# Antibody variants against formylmethanofuran dehydrogenase subunit d

Target, formylmethanofuran dehydrogenase subunit d from Methanothrix: MAVDVKVVTYRDIFQYGAEKMGLHSEEYLRLSASIILDKGDMASLGIAEGGKVLLENELNRIVVNATASADKPHPGLAFMIKSPWSNQLEGDESCPAGASGFRGIRAVVSPSSEGITQMDEILQRLRA

Starting antibody Fv, numbered sequentially along each chain: VH: QVQLVQSGAEVKKPGASVKVSCKGSGYTSDLFLLHWVRQAPGQRLEWIGEILVGDGPTRYNQKFKGRVTLTVDISASTAYMELSSLRSEDTAVYYCARSRKREGGMSIWGQGTLVTVSS VL: DVVMTQSPLSLPVTPGEPASISCRSSQSLVNSKGKNLLNWYLQKPGQSPQLLIYGASNRASGVPDRFSGSGSGTDFTLKISRVEAEDVGVYYCMQSIQLLNTFGQGTKVEIK

Structure prediction before any mutation:
Amino acid sequence: MAVDVKVVTYRDIFQYGAEKMGLHSEEYLRLSASIILDKGDMASLGIAEGGKVLLENELNRIVVNATASADKPHPGLAFMIKSPWSNQLEGDESCPAGASGFRGIRAVVSPSSEGITQMDEILQRLRA
Amino acid sequence: QVQLVQSGAEVKKPGASVKVSCKGSGYTSDLFLLHWVRQAPGQRLEWIGEILVGDGPTRYNQKFKGRVTLTVDISASTAYMELSSLRSEDTAVYYCARSRKREGGMSIWGQGTLVTVSS
Amino acid sequence: DVVMTQSPLSLPVTPGEPASISCRSSQSLVNSKGKNLLNWYLQKPGQSPQLLIYGASNRASGVPDRFSGSGSGTDFTLKISRVEAEDVGVYYCMQSIQLLNTFGQGTKVEIK
Repeated sequence: MAVDVKVVTYRDIFQYGAEKMGLHSEEYLRLSASIILDKGDMASLGIAEGGKVLLENELNRIVVNATASADKPHPGLAFMIKSPWSNQLEGDESCPAGASGFRGIRAVVSPSSEGITQMDEILQRLRA
Repeated sequence: QVQLVQSGAEVKKPGASVKVSCKGSGYTSDLFLLHWVRQAPGQRLEWIGEILVGDGPTRYNQKFKGRVTLTVDISASTAYMELSSLRSEDTAVYYCARSRKREGGMSIWGQGTLVTVSS
Repeated sequence: DVVMTQSPLSLPVTPGEPASISCRSSQSLVNSKGKNLLNWYLQKPGQSPQLLIYGASNRASGVPDRFSGSGSGTDFTLKISRVEAEDVGVYYCMQSIQLLNTFGQGTKVEIK
């Protein structure tokens, strides 16, 4: 099963504090390698709170934790902290950051048994 | 043409510190690796470290660990390399260079900054 | 540390003729996705380095097609099919497979 989503990125005060504690910290990873999904979308994927999902589009793929949104239903919309993880799915450097936020990141979400994408792998991709 | 502009040449005494700047574009809107590389006279290129601009993780060549600090002032679109406890062996041209998503290497280079360490 | 060894270290060439530079690493440069994390740079006299080849075989933007890269694992080659006068300078390979990036010794290409 898979769900098409637009991913809206945002900046979080707790992520900012986690960056100061170290970018390999468990807290930074927990905040950054995570996606907030609509409850209905999570149900249709058959995943529980904290379950792992694959996010994939024509640019790249990442594995992150999923958490259920506490907000009113927003099927087809998802939220991620702006980070190296969400950046893997963003367009190239020629796109303004504001344009990406206005349009959202488009991705397919599916359940995954793979390990959470690690910072070292992201850095390796940037070197590739 | 050149998208990375570095600060001017520096002359320092042993034991001092130097802070080289690298002004560019895209620091607020892009996520990219910014590298620092040096070249002592007649020597090969030597990688110093990198910083992920936009989010901030750093990695350093172990040779320089404890003496080098990489930072970015995003609002000023400027990256910095600070090298402390300077020695005569640190005399070199220091370059900043950045990556792009579509190219896995250092695609854009600054013009270089000569740092001379002499007594 | 990954040691990068280039040969030859000096390569006098005649314009119009082919040239070939070898780069060998002490460890495999293949990542978990099967990509070779090996780049080639040219530093022309008095200039900053410029990227020629990334991922062992991909030409960077604006690099003429007379430059080509090949190889996998630990052995890599940069070829210039027909050397031009503007191709003089020092060529470096660089690995980025480990947390530490390292360059080869350089190969100085100059006109005979």

All structures and outcomes here are model predictions, untested by experiment.

## Trial 1: heavy-chain P57L

The predicted binding outcome for heavy-chain P57L, compared with the start, is a gain. In CDR-H2, Pro57 rests against target Leu23 and Met119, whereas leucine meets target His24 and Leu123. A longer, more flexible nonpolar side chain may fit this surface better. This variant becomes the working design.

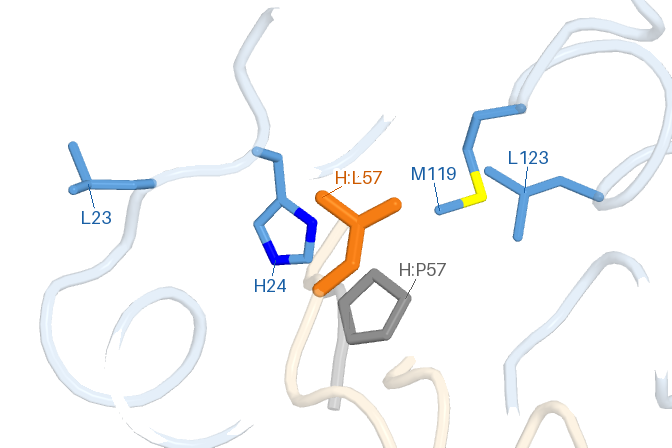
Heavy-chain P57L, with the old side chain gray, the new one orange, and target Leu23, His24, Met119 and Leu123 blue. Each close-up shows one of several predicted models, with close polar atoms joined by dashes; some don't hold up in repeat predictions, and the text doesn't count them.

## Trial 2: heavy-chain D55L and light-chain S96E

Relative to the working design, heavy-chain D55L with light-chain S96E makes the modelled interaction weaker. Heavy-chain position 55 trades hydrogen bonds to target His24 and Tyr28 for packing against Leu23 and Pro84. In CDR-L3, Ser96 lies against target Arg127, which glutamate only grazes. The pose shifts and two light-chain backbone hydrogen bonds disappear. Neither mutation can be blamed alone, and both are dropped.

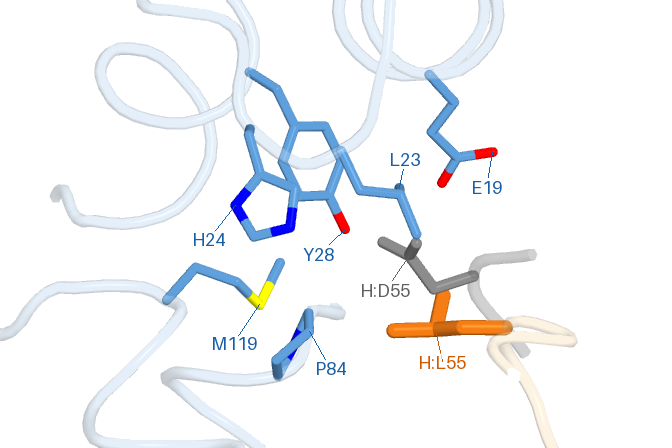
Heavy-chain D55L with target Leu23, His24, Tyr28 and Pro84.

## Trial 3: heavy-chain R102M

Heavy-chain R102M weakens predicted affinity. Arg102, in CDR-H3, leans on target Leu59, while methionine hardly reaches it, and light-chain Gln98 loses its backbone hydrogen bond to target Arg127. Despite its charge, arginine has a hydrocarbon stem that may provide useful packing, and it stays.

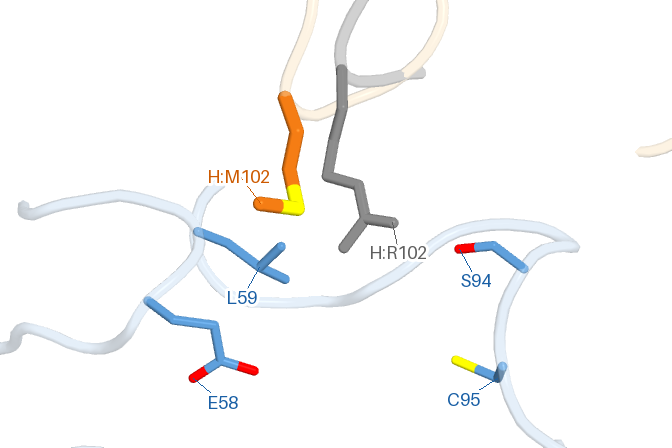
Heavy-chain R102M with target Glu58 and Leu59.

## Trial 4: heavy-chain K101Y

Heavy-chain K101Y is predicted to be detrimental to binding. Lys101 hydrogen-bonds to the backbone of target Glu90 and contacts Asp92 in the same loop. Tyrosine instead lies against target Asn87, and the pose shifts. A flexible, positive side chain probably suits this acidic loop better, and lysine is kept.

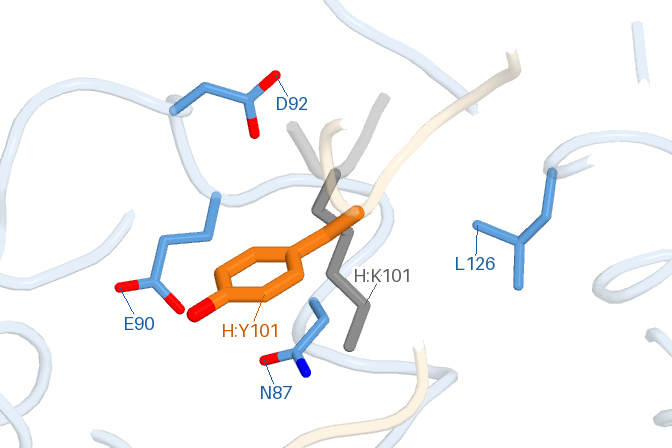
Heavy-chain K101Y with target Asn87, Glu90 and Asp92, the old binder overlaid on the new pose.

## Trial 5: heavy-chain D30N

The computed result for heavy-chain D30N is much weaker binding. Asp30, in CDR-H1, has no stable target contact in the working design, yet the asparagine variant cannot be placed reliably on the target. The contacts do not explain this loss. Aspartate stays.

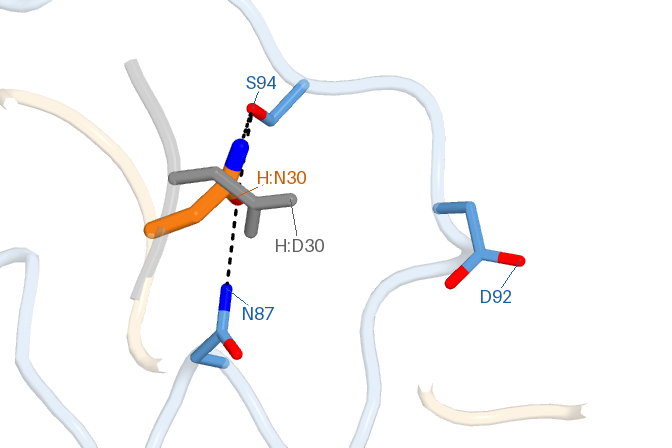
Heavy-chain D30N with target Asn87, Asp92 and Ser94.

## Trial 6: light-chain S96V

For light-chain S96V, the predicted outcome against the working design is a large gain. Both side chains touch target Arg127, but with valine new hydrogen bonds form: heavy-chain Gly105 to the target Leu126 backbone, light-chain Asn31 to target Gln124, and light-chain Asn39 to the target Arg127 backbone. Light-chain Gln98 loses its bond to that arginine. A compact nonpolar side chain may seat the end of this target helix better. Val96 joins the working design.

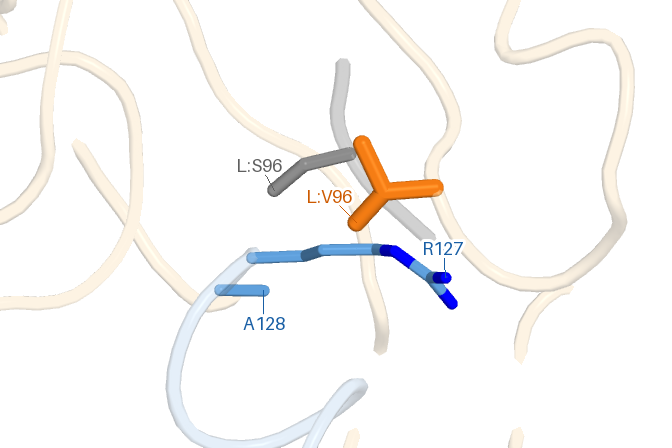
Light-chain S96V with target Arg127 and Ala128.

## Trial 7: heavy-chain L57R

Heavy-chain L57R makes the modelled interaction weaker. Leucine contacts target His24 and Leu123; arginine adds a hydrogen bond to the histidine but leaves Leu123. Heavy-chain Asp55 also loses its bond to target Tyr28, and heavy-chain Arg59 its salt bridge to target Asp120. These losses seem to outweigh the new bond, and Leu57 remains.

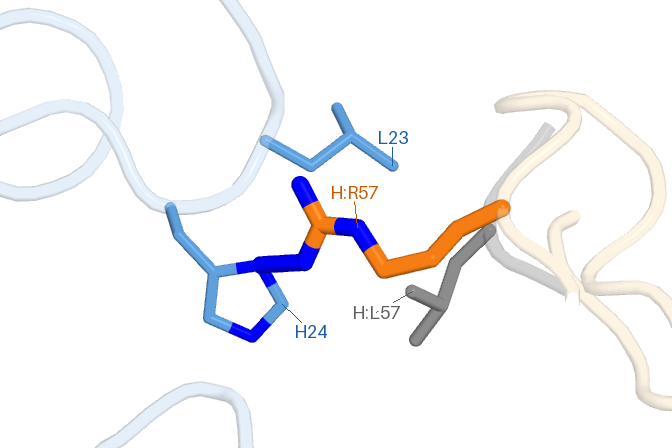
Heavy-chain L57R with target Leu23 and His24, the old binder overlaid on the new pose.

## Trial 8: heavy-chain G105A

Heavy-chain G105A greatly weakens predicted affinity. Gly105, in CDR-H3, forms backbone-to-backbone hydrogen bonds with target Leu126 and Arg127, while the alanine variant has no dependable placement. So close an approach may require glycine's small size or backbone freedom. Glycine is retained.

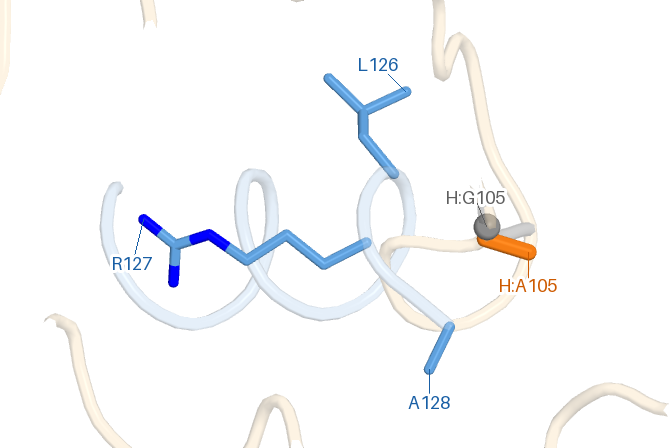
Heavy-chain G105A overlaid on the earlier pose, with target Leu126, Arg127 and Ala128.

## Trial 9: heavy-chain K101N and light-chain V96T

Together, heavy-chain K101N and light-chain V96T are expected to be highly detrimental to binding. Where lysine bonds to the target backbone at Glu90, asparagine bonds at Asn87, Gln88 and Glu90, but in a different pose. Threonine, shaped like valine but polar, loses the contact with target Arg127. This trial cannot separate the two effects, and neither mutation is kept.

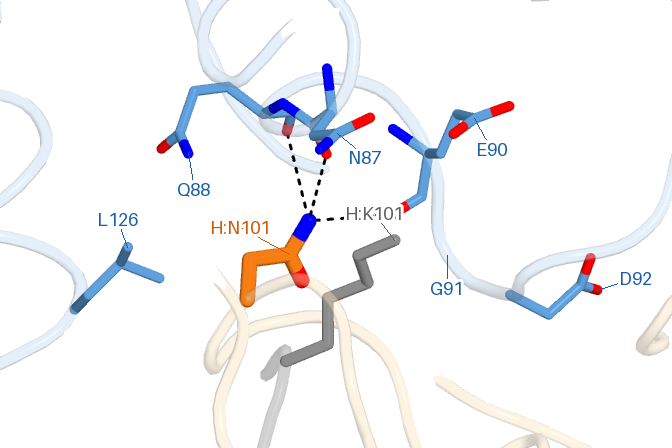
Heavy-chain K101N with target Asn87, Gln88 and Glu90.

## Trial 10: heavy-chain K101N

Computed binding for heavy-chain K101N alone is much weaker. Asparagine again replaces lysine's bond with bonds to the target Asn87, Gln88 and Glu90 backbone, in a changed pose. This mutation thus suffices for a large loss, leaving threonine's own effect unknown. The shorter, neutral side chain may form its bonds at the expense of the wider fit. Lys101 stays.

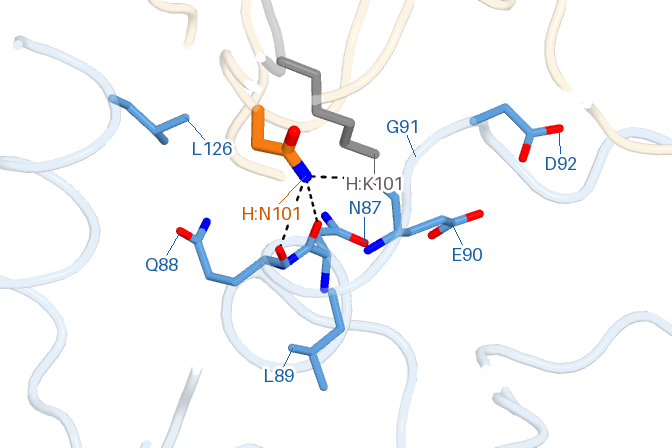
Heavy-chain K101N with target Asn87, Gln88, Leu89 and Glu90.

## Trial 11: heavy-chain R102I and G105R

The predicted outcome for heavy-chain R102I with G105R is a large loss. Isoleucine preserves the contact with target Leu59, but heavy-chain Arg105 exchanges glycine's backbone bonds for packing against target Ala128. The pose shifts, and a new salt bridge from heavy-chain Arg100 to target Asp92 does not compensate. Trial 8 makes position 105 the likelier cause, without proving it. Both mutations are dropped.

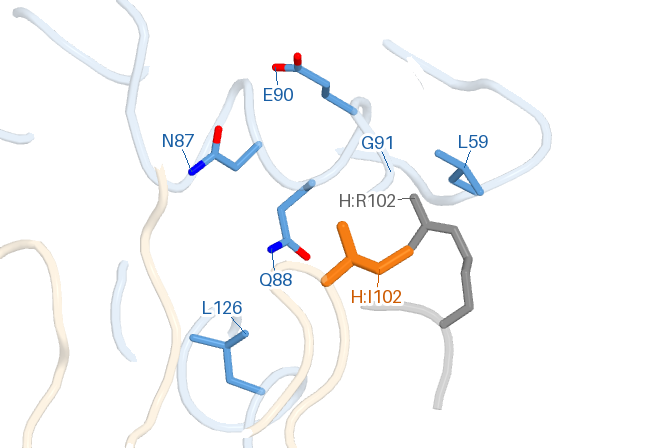
Heavy-chain R102I with target Leu59, Glu90 and Leu126, the old binder overlaid on the new pose.

## Trial 12: heavy-chain D30E

Heavy-chain D30E makes the modelled interaction neither clearly stronger nor weaker. Aspartate has no stable contact, and glutamate approaches the similarly charged target Glu93 at no evident cost. Alongside D30N, this hints that negative charge matters more than length here. The working design keeps Asp30.

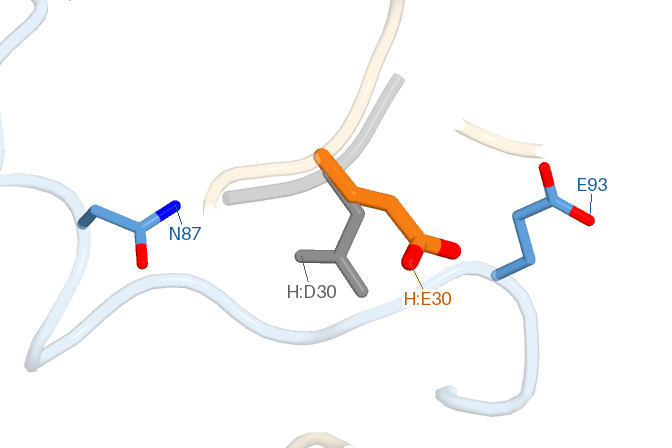
Heavy-chain D30E with target Asn87 and Glu93.

## Trial 13: heavy-chain L31Y and D55R

Heavy-chain L31Y with D55R improves predicted affinity. In CDR-H1, tyrosine keeps leucine's contacts with target Pro84 and Asn87, extends over Glu19, Lys82 and Ser83, and hydrogen-bonds to Glu19 and, through its backbone, Asn87. Heavy-chain Arg55 gives up aspartate's bonds to target His24 and Tyr28 and lies against Glu19 and Tyr28. Broader packing and relief of repulsion near target Glu19 may both help. The pair enters the working design.

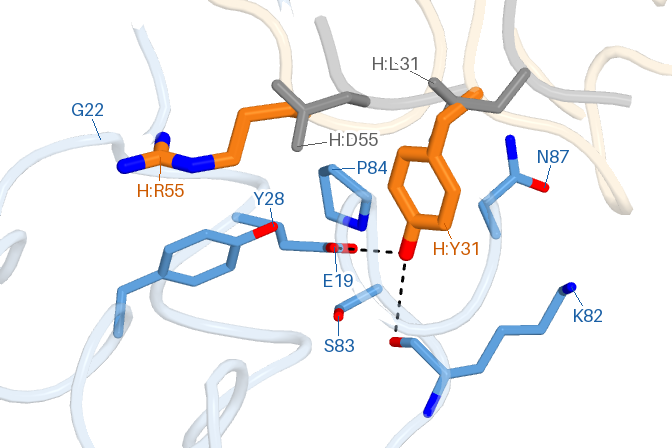
Heavy-chain L31Y and D55R with target Glu19, Tyr28, Lys82, Pro84 and Asn87.

## Trial 14: heavy-chain R55T and G104Y

Heavy-chain R55T with G104Y is expected to be roughly neutral for binding. Threonine touches target Leu23 and Pro84 instead of Glu19 and Tyr28, and heavy-chain Tyr31 loses hold of target Glu19. Where heavy-chain Gly104 only brushes the target, tyrosine covers Arg125, Leu126 and Ala128 and hydrogen-bonds to target Asn60. Gains and losses may cancel, and neither mutation is adopted.

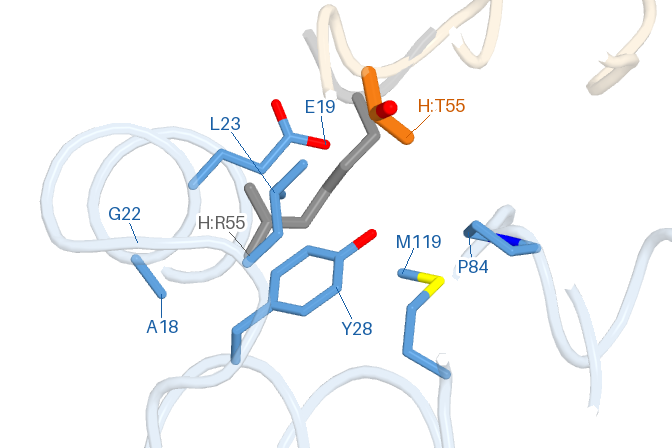
Heavy-chain R55T with target Glu19, Leu23, Tyr28 and Pro84.

## Trial 15: heavy-chain Y31F

Computed binding for heavy-chain Y31F is essentially unaltered. The ring still covers target Lys82, Ser83, Pro84 and Asn87 but loses Glu19, which forms a salt bridge with heavy-chain Arg55. The hydroxyl appears dispensable, perhaps because of that exchange. Tyr31 stays.

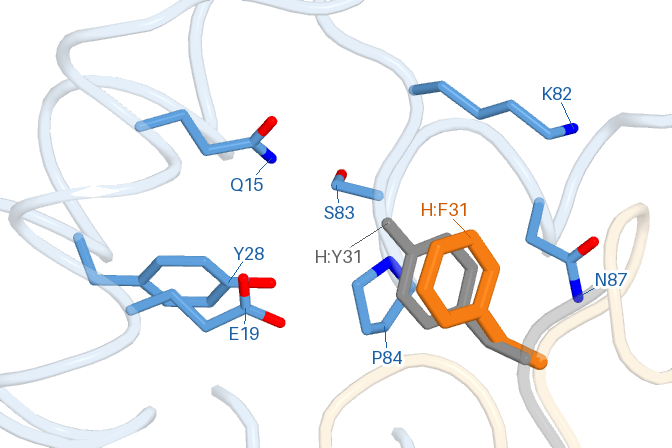
Heavy-chain Y31F with target Glu19, Lys82, Pro84 and Asn87.

## Trial 16: heavy-chain L33F and R55Y

For heavy-chain L33F with R55Y, the predicted outcome is a loss. Phenylalanine adds target Leu123 to leucine's contacts with Leu126 and Arg127. Heavy-chain Tyr55 keeps arginine's partners and bonds to the target backbone at Gly22 and Leu23. However, heavy-chain Ser29 and Tyr31 lose hydrogen bonds to target Glu93 and Glu19, respectively, so the added bulk may disturb CDR-H1. Both mutations are dropped.

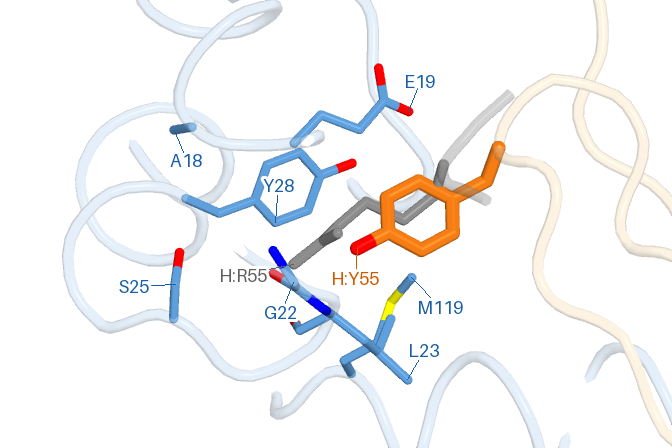
Heavy-chain R55Y with target Glu19, Gly22, Leu23 and Tyr28.

## Trial 17: light-chain V96Y

Relative to the working design, light-chain V96Y makes the modelled interaction much weaker. Tyrosine touches target Ala128 as well as Arg127, but two bonds that arrived with valine vanish: heavy-chain Gly105 to target Leu126 and light-chain Asn39 to target Arg127. The ring is probably too large for that arrangement. Val96 remains.

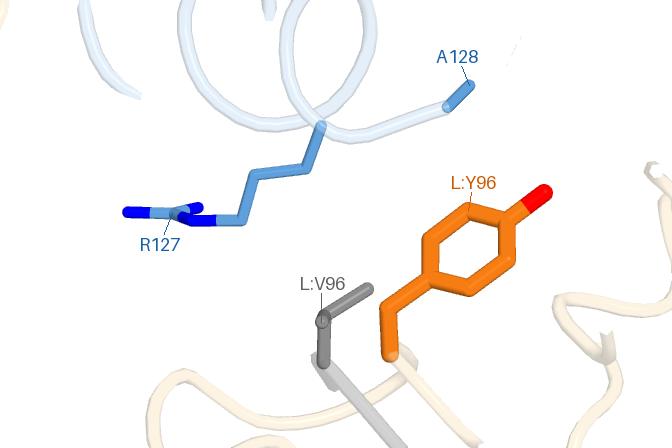
Light-chain V96Y with target Arg127 and Ala128.

## What this target wants from a binder

The best design carries heavy-chain L31Y, D55R and P57L with light-chain S96V, and is predicted to bind far better than the start.

Its sequence: VH: QVQLVQSGAEVKKPGASVKVSCKGSGYTSDYFLLHWVRQAPGQRLEWIGEILVGRGLTRYNQKFKGRVTLTVDISASTAYMELSSLRSEDTAVYYCARSRKREGGMSIWGQGTLVTVSS VL: DVVMTQSPLSLPVTPGEPASISCRSSQSLVNSKGKNLLNWYLQKPGQSPQLLIYGASNRASGVPDRFSGSGSGTDFTLKISRVEAEDVGVYYCMQVIQLLNTFGQGTKVEIK

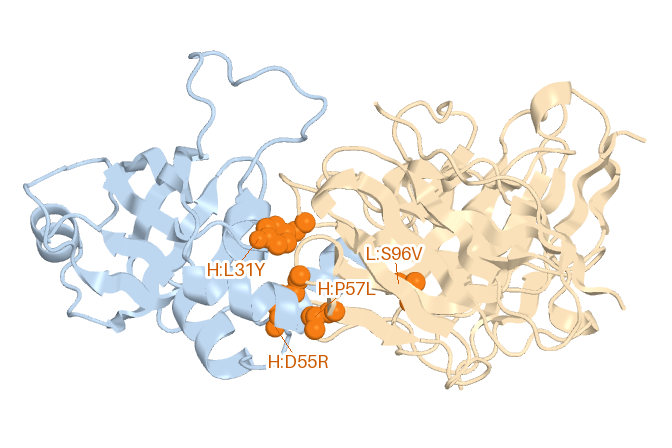
The final complex, with the target pale blue, the binder pale orange and side chains that differ from the start as orange spheres.

The predictions favor a close fit around target Leu126 to Ala128, with glycine at heavy-chain 105 for backbone pairing and compact, nonpolar valine at light-chain 96. In the final model, heavy-chain Leu33, Leu52 and Leu57 line the helix ending there, while heavy-chain Glu50 and Arg59 form salt bridges with target Arg127 and Asp120.

Elsewhere on the heavy chain, they favor Lys101 beside the target's acidic loop, Arg102 against target Leu59, and an acidic residue at 30. An aromatic ring at 31 with Arg55 is favored as a combination.

They argue against enlarging heavy-chain Gly105, replacing heavy-chain Lys101 with asparagine or tyrosine, and placing arginine at heavy-chain 57 or a bulky ring at light-chain 96. Extra local contacts appear to offer little when they disturb the pose or the hydrogen bonds around it.